# Step by step along a strand-and-helix face: a minibinder for a DUF4143 domain-containing protein

The binder covered a mostly greasy surface of the target, built from the exposed faces of several strands, one short helix and the chain's last residues. Charged residues dotted its rim. The target was a DUF4143 domain-containing protein from Actinomycetes, possibly one domain of a longer chain. The binder was a 76-residue minibinder made of helices and loops.

Every structure and every outcome below was computed; none was measured in a laboratory.

Target sequence: METDHEIDLIVEGEDRKVVALEVKLSESVGDQDVRHLNWLHNHIGDRLADRVLVTTGDFAYRRPDGVAVVPLALLGP

Starting binder sequence: MSKKELKKLVKKELKKRLTAEKMLDILNMLRYLQDSGAKNGKKVKVSKKMRKKVRKILKPGDKAFAKLIKKVKKFQ

In silico complex, binder last:
Amino acid sequence: METDHEIDLIVEGEDRKVVALEVKLSESVGDQDVRHLNWLHNHIGDRLADRVLVTTGDFAYRRPDGVAVVPLALLGP
Amino acid sequence: MSKKELKKLVKKELKKRLTAEKMLDILNMLRYLQDSGAKNGKKVKVSKKMRKKVRKILKPGDKAFAKLIKKVKKFQ
């Protein structure tokens, strides 16, 4: 089912906050990589505190659509 | 090990390490660095200083996770 792989990871916090993450083991970032994050943002609104694409690139930044691009190396040892 | 298997292991390790609050703290730190006038088009390059700051927010990964990350970088 398409929803089984749409959001790789949803992490929870204390006040019903959730952060959604997709993992792409590549340096490249395109619109298809963030479509499910943006779908979720549009459907649950403020309950989604943030949207993150984890990549293997060297730079952290924000896309124009608001998705945070975060290198895996920053999150690991 | 295939790229699909590697991705599954990475997701599993991230799920163990992250909460929403920890991820938001990291993102807030990155936003602060971007707003402080970086001239790389608002991109922040990962550095040893940044990784040390993130390690204060996240507990260190184990040796198996470190090997996974090195293996992921080799697929580049």
């Amino acid at each position: 089912m398409e929803t089984d792989h749409e959001i790789d990871l949803i992490v929870e916090g204390e006040d019903r906050k959730v952060v959604a993450l997709e993992v792409k083991l590549s340096e490249s970032v395109g619109d298809q990589d963030v479509r499910h994050l943006n779908w979720l943002h549009n459907h649950i609104g403020d309950r989604l505190a943030d949207r993150v694409l984890v990549t293997t690139g060297d730079f952290a930044y924000r896309r124009p659509d608001g998705v945070a691009v975060v290198p895996l190396a920053l999150l690991g040892p | 090990m295939s790229k699909k298997e590697l991705k599954k292991l990475v997701k599993k390790e991230l799920k163990k390490r992250l909460t929403a609050e920890k991820m938001l703290d990291i993102l807030n730190m990155l936003r602060y660095l971007q707003d402080s006038g970086a001239k790389n088009g608002k991109k922040v390059k990962v550095s040893k200083k940044m990784r040390k700051k993130v390690r204060k927010i996240l507990k260190p990964g184990d040796k198996a996770f470190a090997k996974l990350i090195k293996k992921v970088k080799k697929f580049q």

Three regions of the starting interface mattered for reading the steps. Binder helix 1 ran past target Asp8, Val23 and Leu25 towards Leu72 and Leu75. The loop before helix 2 and the start of that helix faced strand residues from Val11 to Val19. The loop after helix 2 lay along target residues 58 to 62. Each step altered the parent sequence, meaning the best design so far.

## Step 1: Leu6 to Glu, Gln34 to Ile, Gln76 to Phe

The substitutions were leucine 6 to glutamate in helix 1, glutamine 34 to isoleucine in helix 2, and glutamine 76 to phenylalanine at the chain's end. One would expect this variant to bind the target more weakly than the parent sequence, which was kept. Leu6 had rested against target Leu25, and Glu6 nearly lost that contact; Lys3 and Lys7 also let go of Leu25. Ile34 gained packing against Tyr61, while Phe76 only grazed Glu27 and Thr56. A charged side chain probably suited greasy Leu25 poorly, though the three changes were not separated.

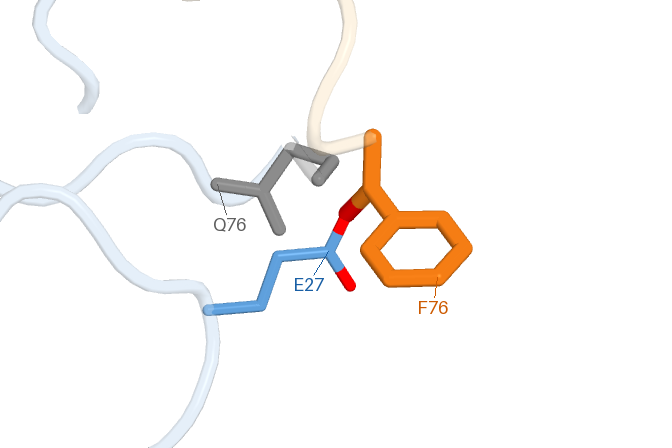
Close-up of glutamine 76 to phenylalanine, with the old side chain in gray, the new one in orange and target Glu27 in blue; the old binder is laid onto the new pose. These views use one predicted model apiece and draw its polar contacts as dashes; the text counts only contacts that most of the models share.

## Step 2: Ala20 to Lys, Gln34 to Glu, Asp62 to Lys

This step combined alanine 20 to lysine in the loop before helix 2, glutamine 34 to glutamate in helix 2, and aspartate 62 to lysine in helix 4. The variant's predicted binding outperformed that of the parent sequence, so all three substitutions were carried forward. Ala20 had packed against Val11 and Glu12 and shared a backbone hydrogen bond with Glu12; Lys20 kept only light contact. Glu34 formed a salt bridge with target Arg62, where Gln34 had merely brushed it. Residue 62 stayed at the margin near Pro77. The new pairing of opposite charges may have helped, but the step did not isolate it.

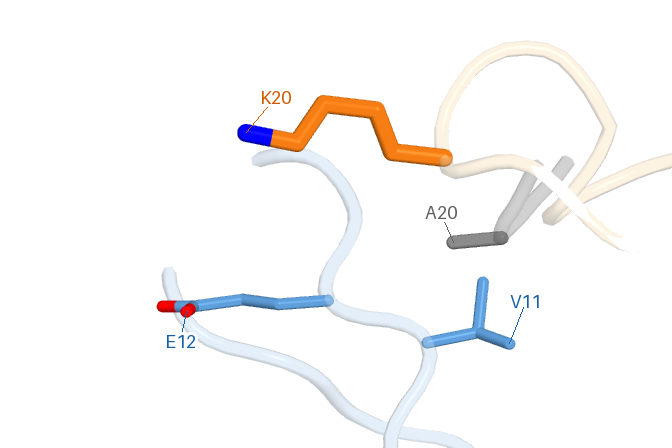
Close-up of alanine 20 to lysine with target Val11 and Glu12, the old binder laid onto the new pose.

## Step 3: Lys39 to Tyr, Lys43 to Asn

Both substitutions fell in the loop after helix 2: lysine 39 to tyrosine and lysine 43 to asparagine. Predicted binding went down, and the parent sequence stayed. Tyr39 packed against Arg62, which Lys39 had only brushed, and Asn43 kept its predecessor's contacts with Phe59 and Tyr61. Elsewhere, Leu18 lost Leu9 and Met23 lost Glu12 and Gly13, while Lys20 gained a salt bridge with Asp15. The local contacts did not explain the drop.

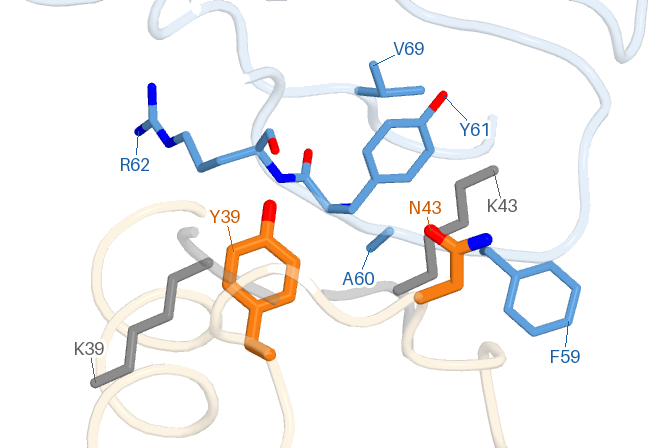
Close-up of lysine 43 to asparagine and lysine 39 to tyrosine with target Phe59, Ala60, Tyr61, Arg62 and Val69.

## Step 4: Lys7 to Ser, Met29 to Leu

Lysine 7 to serine in helix 1 was paired with methionine 29 to leucine in helix 2. Binding to the target held steady, per the model, and the parent sequence was retained. Lys7 had made a salt bridge with Asp8, a hydrogen bond to the backbone of Val23, and contacts with Val23 and Leu25. Ser7 kept only Leu25. Leu29 touched Leu75 more lightly than Met29 had. Val10 and Val72 both picked up Leu25, which may have offset part of the loss.

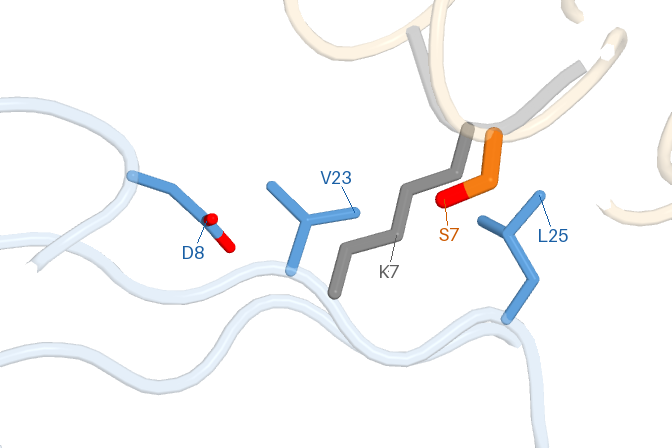
Close-up of lysine 7 to serine with target Asp8, Val23 and Leu25.

## Step 5: Lys7 to Tyr, Lys39 to Tyr, Lys45 to Ala

Here lysine 7 became tyrosine in helix 1, and in the loop after helix 2 lysine 39 became tyrosine and lysine 45 became alanine. Relative to the parent sequence, the variant was predicted to bind less well, and it was set aside. Tyr7 gave up the salt bridge but hydrogen-bonded to Asp8 and to the backbone of Val23, and still packed against Val23 and Leu25. Tyr39 found no lasting partner, and Ala45 still met Phe59. Lys3 and Leu6 both lost Leu25. Tyrosine's bulk at position 7 might have disturbed these neighbors, but the other substitutions could also have contributed.

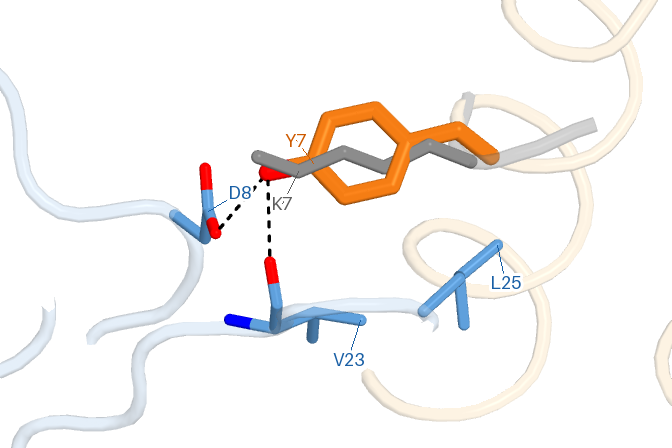
Close-up of lysine 7 to tyrosine with target Asp8, Val23 and Leu25.

## Step 6: Leu30 to Phe, Val44 to Arg, Leu58 to Phe

The substitutions were leucine 30 to phenylalanine in helix 2, valine 44 to arginine in the following loop, and leucine 58 to phenylalanine in helix 3. The model expected the binder to hold the target far less avidly than the parent sequence, which remained in place. Leu30 had packed against Asp50 and Val52; Phe30 met Ala60, Val70 and Leu74 instead. Arg44 kept the backbone-to-backbone hydrogen bond with Ala60, and Phe58 gained firmer contact with Leu75. Since contacts were partly gained, the likelier problem was fitting three larger side chains at once.

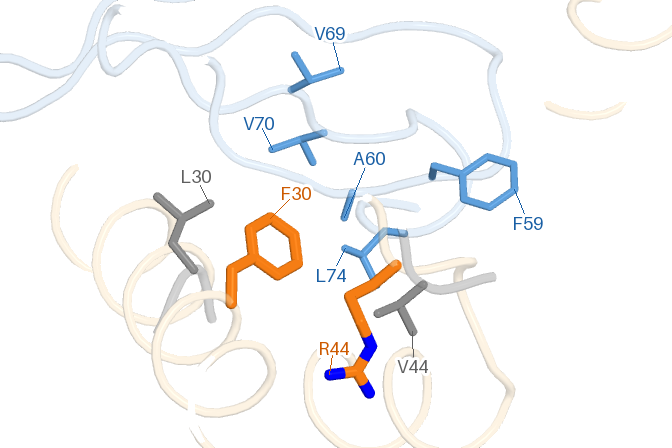
Close-up of leucine 30 to phenylalanine and valine 44 to arginine with target Phe59, Ala60, Val69, Val70 and Leu74, the old binder laid onto the new pose.

## Step 7: Lys11 to Met, Val44 to Ile, Val72 to Glu

Lysine 11 to methionine in helix 1 came with valine 44 to isoleucine in the loop after helix 2 and valine 72 to glutamate in helix 4. One would expect this variant to bind about as tightly as the parent sequence, which was not replaced. Met11 lost the salt bridge with Asp8 but still packed against Asp8 and Val23. Ile44 kept the backbone hydrogen bond with Ala60. Glu72 lost Val72's contact with Leu72, apparently at little net predicted cost.

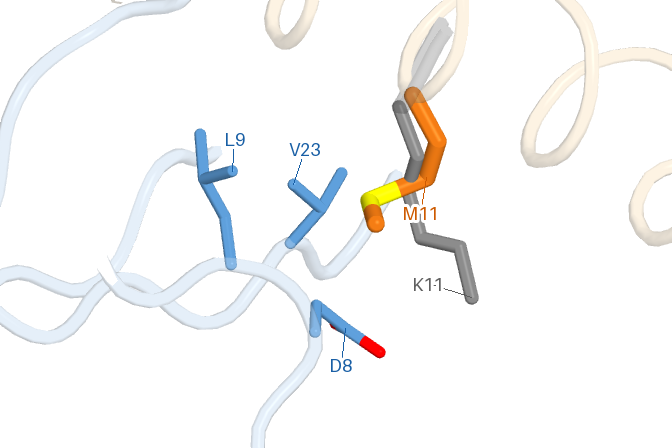
Close-up of lysine 11 to methionine with target Asp8, Leu9 and Val23.

## Step 8: Lys7 to Leu, Lys20 to Arg

Lysine 7 to leucine in helix 1 was joined by lysine 20 to arginine in the loop before helix 2. The variant's predicted binding paralleled that of the parent sequence, and neither substitution was adopted. Leu7 gave up the salt bridge with Asp8 and the hydrogen bond to Val23's backbone, yet held its packing against Val23 and Leu25. Arg20 gained a hydrogen bond to the backbone of Glu12. Greasy contact at position 7 may have made up for the lost polar ones.

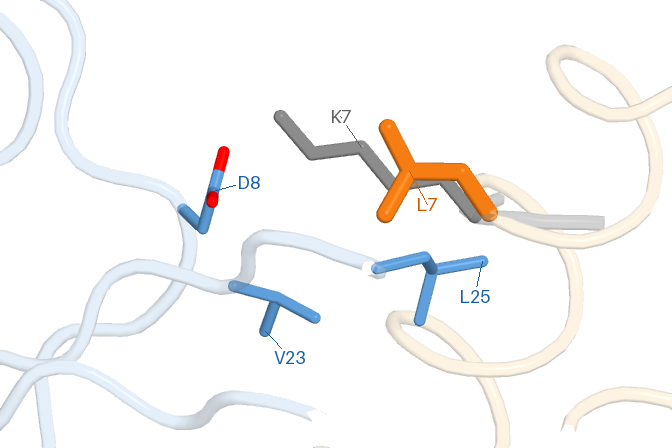
Close-up of lysine 7 to leucine with target Asp8, Val23 and Leu25.

## Step 9: Lys20 to Tyr, Lys45 to Tyr

Two loop lysines, 20 before helix 2 and 45 after it, were each changed to tyrosine. Predicted binding stayed put, as did the parent sequence. Tyr20 spread over Val11, Glu12, Gly13, Lys17, Val18, Val19 and Ala49, where Lys20 had only grazed the first two. Tyr45 kept Phe59 and added Asp58. Met23, however, lost Glu12 and Gly13, so the new aromatic ring may partly have replaced existing contacts.

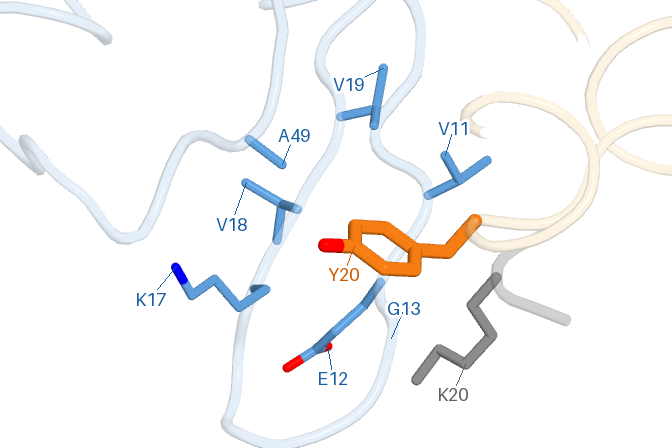
Close-up of lysine 20 to tyrosine with target Val11, Glu12, Gly13, Lys17, Val18, Val19 and Ala49, the old binder laid onto the new pose.

## Step 10: Glu34 to Asp, Phe65 to Met

Glutamate 34 in helix 2 became aspartate, and phenylalanine 65 in helix 4 became methionine. Binding held about level, per the model, and the parent sequence carried on. Asp34 preserved the salt bridge with Arg62 and also packed against it, as its unchanged negative charge would allow. Phe65 had packed against Leu72 and Gly76; Met65 only skimmed them and Leu75.

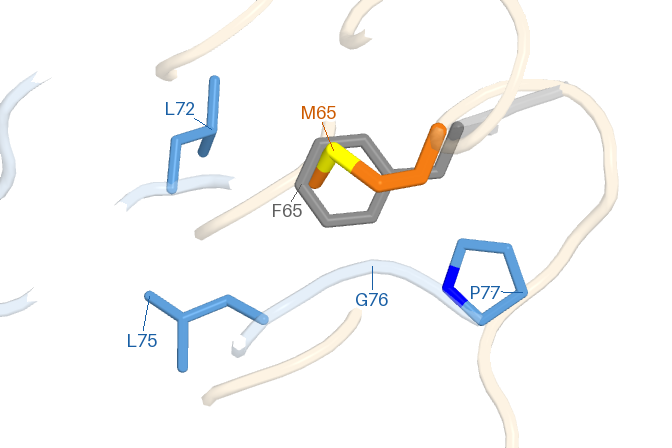
Close-up of phenylalanine 65 to methionine with target Leu72, Leu75, Gly76 and Pro77.

## Step 11: Glu34 to Gln, Val72 to Tyr

Glutamate 34 to glutamine in helix 2 was tried with valine 72 to tyrosine in helix 4. Predicted binding fell short of the parent sequence's, and the variant was dropped. Gln34 lost the salt bridge and only lightly touched Ala60, Tyr61 and Arg62. Tyr72 exchanged Leu72 for Leu25 and Thr56. Loss of the negative charge facing Arg62 was a plausible cause, although Tyr72 may have contributed.

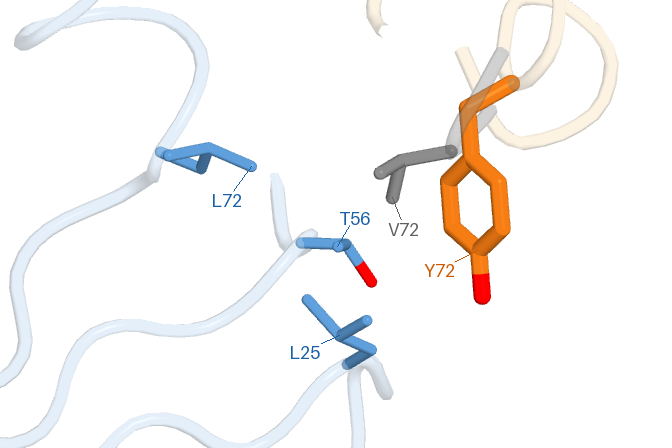
Close-up of valine 72 to tyrosine with target Leu25, Thr56 and Leu72.

## Step 12: Val44 to Ile, Lys62 to Ala

Valine 44 to isoleucine, in the loop after helix 2, accompanied lysine 62 to alanine in helix 4. The binder was expected to hold the target about as avidly as the parent sequence, which was kept. Ile44 retained the backbone hydrogen bond with Ala60, a bond that does not involve the side chain. Ala62, like Lys62, scarcely met Pro77, though Pro60 and Phe65 of the binder now packed there.

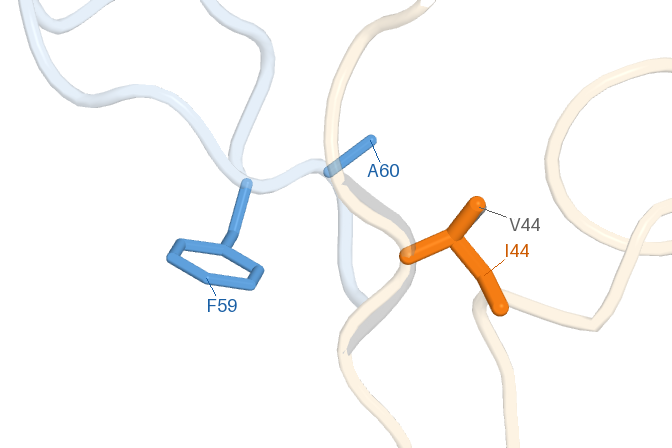
Close-up of valine 44 to isoleucine with target Phe59 and Ala60.

## Step 13: Glu13 to Tyr, Met23 to Phe

Glutamate 13 in helix 1 became tyrosine, and methionine 23 in the loop before helix 2 became phenylalanine. One would expect this variant to bind the target more tightly than the parent sequence; both substitutions were carried forward. Glu13 had made no lasting contact, whereas Tyr13 hydrogen-bonded to the backbone of Leu75 and packed against Leu75 and Gly76. Met23 had touched Glu12, Gly13, Val18 and Val19. Phe23 dropped Glu12 but added Val11, Lys17 and Ala49. The added aromatic contact probably helped, with the credit undivided between the two.

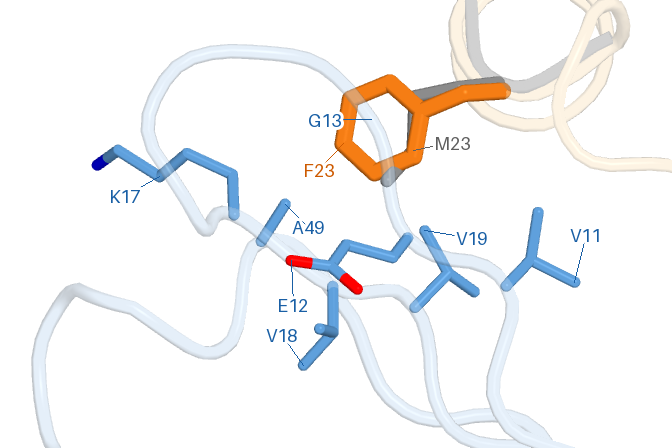
Close-up of methionine 23 to phenylalanine with target Val11, Glu12, Gly13, Lys17, Val18, Val19 and Ala49.

## Step 14: Leu24 to Asn, Lys42 to Val, Lys45 to Pro

Leucine 24 to asparagine in helix 2 was combined with lysine 42 to valine and lysine 45 to proline in the loop that follows. The variant's predicted binding paralleled that of the new parent sequence, which stood. Residue 24 lacked lasting target contact before and after. Val42 still brushed Ala60 and Tyr61, and Pro45 still packed against Phe59. With the local contacts so little altered, a level result was unsurprising.

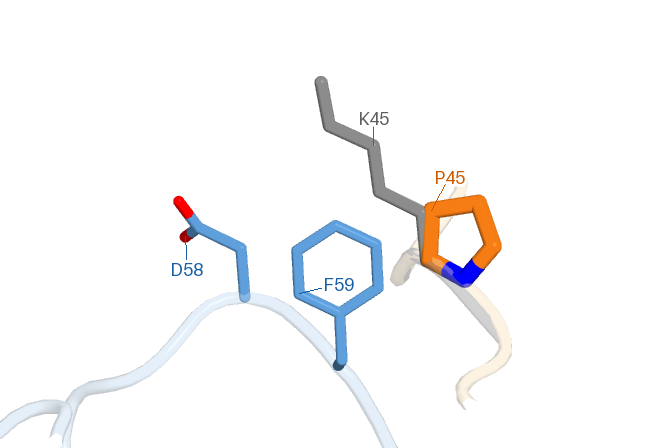
Close-up of lysine 45 to proline with target Asp58 and Phe59.

## Step 15: Lys3 to Leu, Lys20 to Leu, Lys43 to Glu

Three lysines changed: 3 to leucine in helix 1, 20 to leucine before helix 2, and 43 to glutamate after it. Predicted binding went down sharply, and the parent sequence was retained. Leu3 kept Leu25 but lost the hydrogen bond to its backbone. Leu20 gained packing against Glu12, Gly13, Lys17 and Val19. Glu43 still met Phe59 and Tyr61, and Tyr13 lost its hydrogen bond to Leu75's backbone. The charge reversal at position 43 was one possible culprit, but the contacts did not settle it.

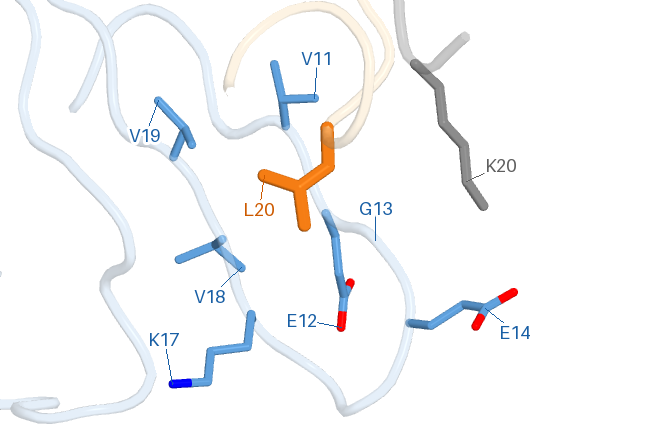
Close-up of lysine 20 to leucine with target Val11, Glu12, Gly13, Glu14, Lys17, Val18 and Val19, the old binder laid onto the new pose.

## Step 16: Lys3 to Tyr, Leu6 to Ile, Lys11 to Arg

All three substitutions lay in helix 1: lysine 3 to tyrosine, leucine 6 to isoleucine, and lysine 11 to arginine. Binding to the target held roughly steady, per the model, so the parent sequence was unchanged. Tyr3 kept both the packing against Leu25 and the hydrogen bond to its backbone. Ile6 still rested on Leu25, and Arg11 kept the salt bridge with Asp8 while losing Val23. The swaps largely preserved greasy character at 6 and positive charge at 11.

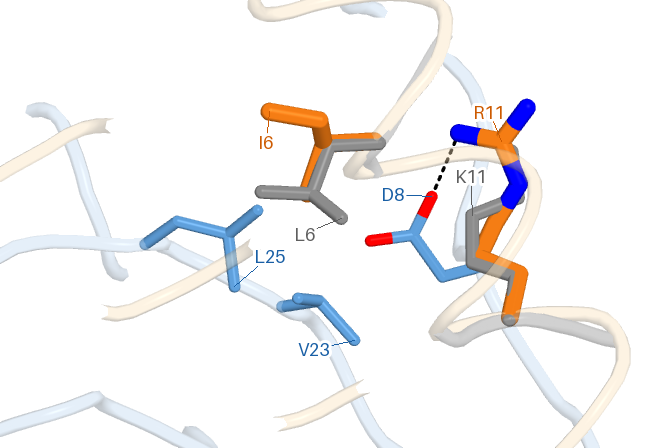
Close-up of lysine 11 to arginine and leucine 6 to isoleucine with target Asp8, Val23 and Leu25.

## Step 17: Lys3 to Glu, Lys15 to Arg

Lysine 3 to glutamate and lysine 15 to arginine were both in helix 1. The variant was predicted to bind about as well as the parent sequence, and it was not adopted. Glu3 lost the hydrogen bond to Leu25's backbone and nearly all contact with that residue. Arg15 kept Lys15's packing against Leu9 and added a hydrogen bond to the backbone of Asp8, which may have balanced the loss.

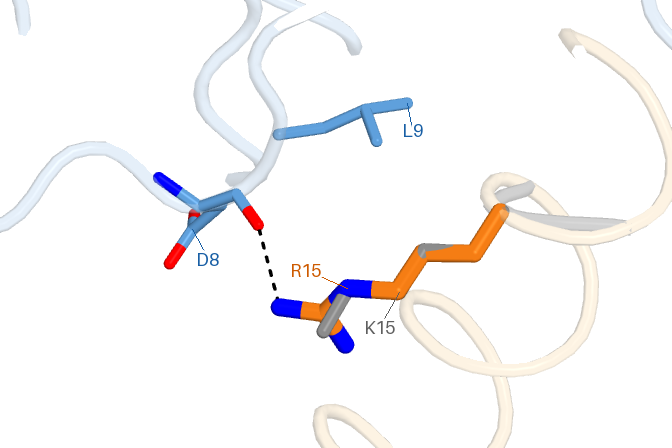
Close-up of lysine 15 to arginine with target Asp8 and Leu9.

## Step 18: Lys3 to Glu, Tyr13 to Glu, Lys43 to Pro

Lysine 3 to glutamate and tyrosine 13 to glutamate in helix 1 were joined by lysine 43 to proline in the loop after helix 2. By prediction, the binder should hold the target less avidly than the parent sequence, which was kept. Glu3 again nearly lost Leu25, a change that had come at little predicted cost beside Arg15. Glu13 lost Tyr13's hydrogen bond and its packing against Leu75 and Gly76. Pro43 kept Phe59 and Tyr61. Loss of the aromatic contact at 13 was a likely contributor, with Pro43 not excluded.

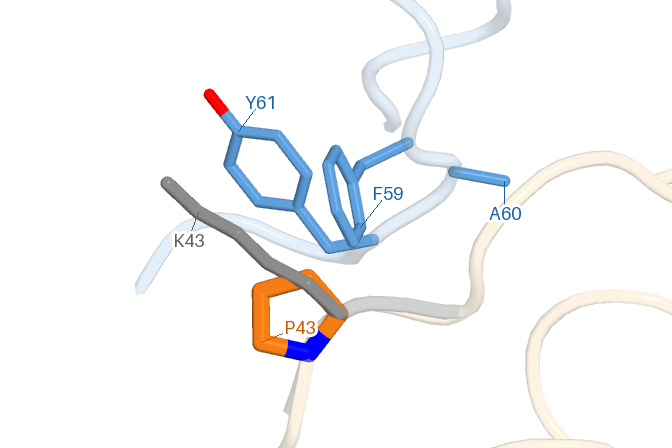
Close-up of lysine 43 to proline with target Phe59, Ala60 and Tyr61.

## The best design

The parent sequence left standing was the one from step 13. It carried five substitutions relative to the start: Tyr13, Lys20, Phe23, Glu34 and Lys62. It was predicted to bind better than the starting design.

Final binder sequence: MSKKELKKLVKKYLKKRLTKEKFLDILNMLRYLEDSGAKNGKKVKVSKKMRKKVRKILKPGKKAFAKLIKKVKKFQ

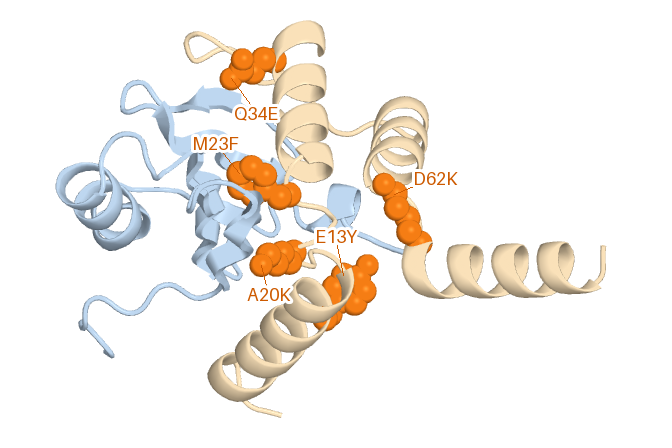
The whole final complex, with the target in pale blue, the binder in pale orange, and the side chains that differ from the start as orange spheres.

## What this target wants from a binder

The predictions favored aromatic side chains at two places: position 23, against the strand surface around Val11, Val18, Val19 and Ala49, and position 13, beside Leu75 and Gly76. They arrived together, so their shares remain unknown, though the predicted loss in the variant that returned Glu13 lent position 13 some support.

Position 34 favored a negative charge facing Arg62. Glutamate or aspartate kept the salt bridge, and glutamine appeared in a variant with a predicted loss. At position 6, a greasy side chain against Leu25 looked sensible: isoleucine was tolerated, while glutamate came with a predicted loss.

Other positions were more forgiving. Serine or leucine at 7, and methionine or arginine at 11, appeared in variants predicted to hold level, so the salt bridges to Asp8 did not look essential one at a time. Isoleucine served as well as valine at 44, where the binder's backbone bonds to Ala60. Position 45 accepted tyrosine or proline against Phe59.

Some changes called for caution. Replacing Lys43 with asparagine, glutamate or proline accompanied a predicted loss each time, as did Tyr39 in both its trials, but always with other substitutions. Enlarging Leu30 and Leu58 while placing arginine at 44 came with a large predicted loss. More contact was also no guarantee: Tyr20 touched far more of the target than Lys20 without a predicted gain. The predictions favored keeping the greasy contacts, matching charge at Arg62, and adding aromatic surface where there was room for it.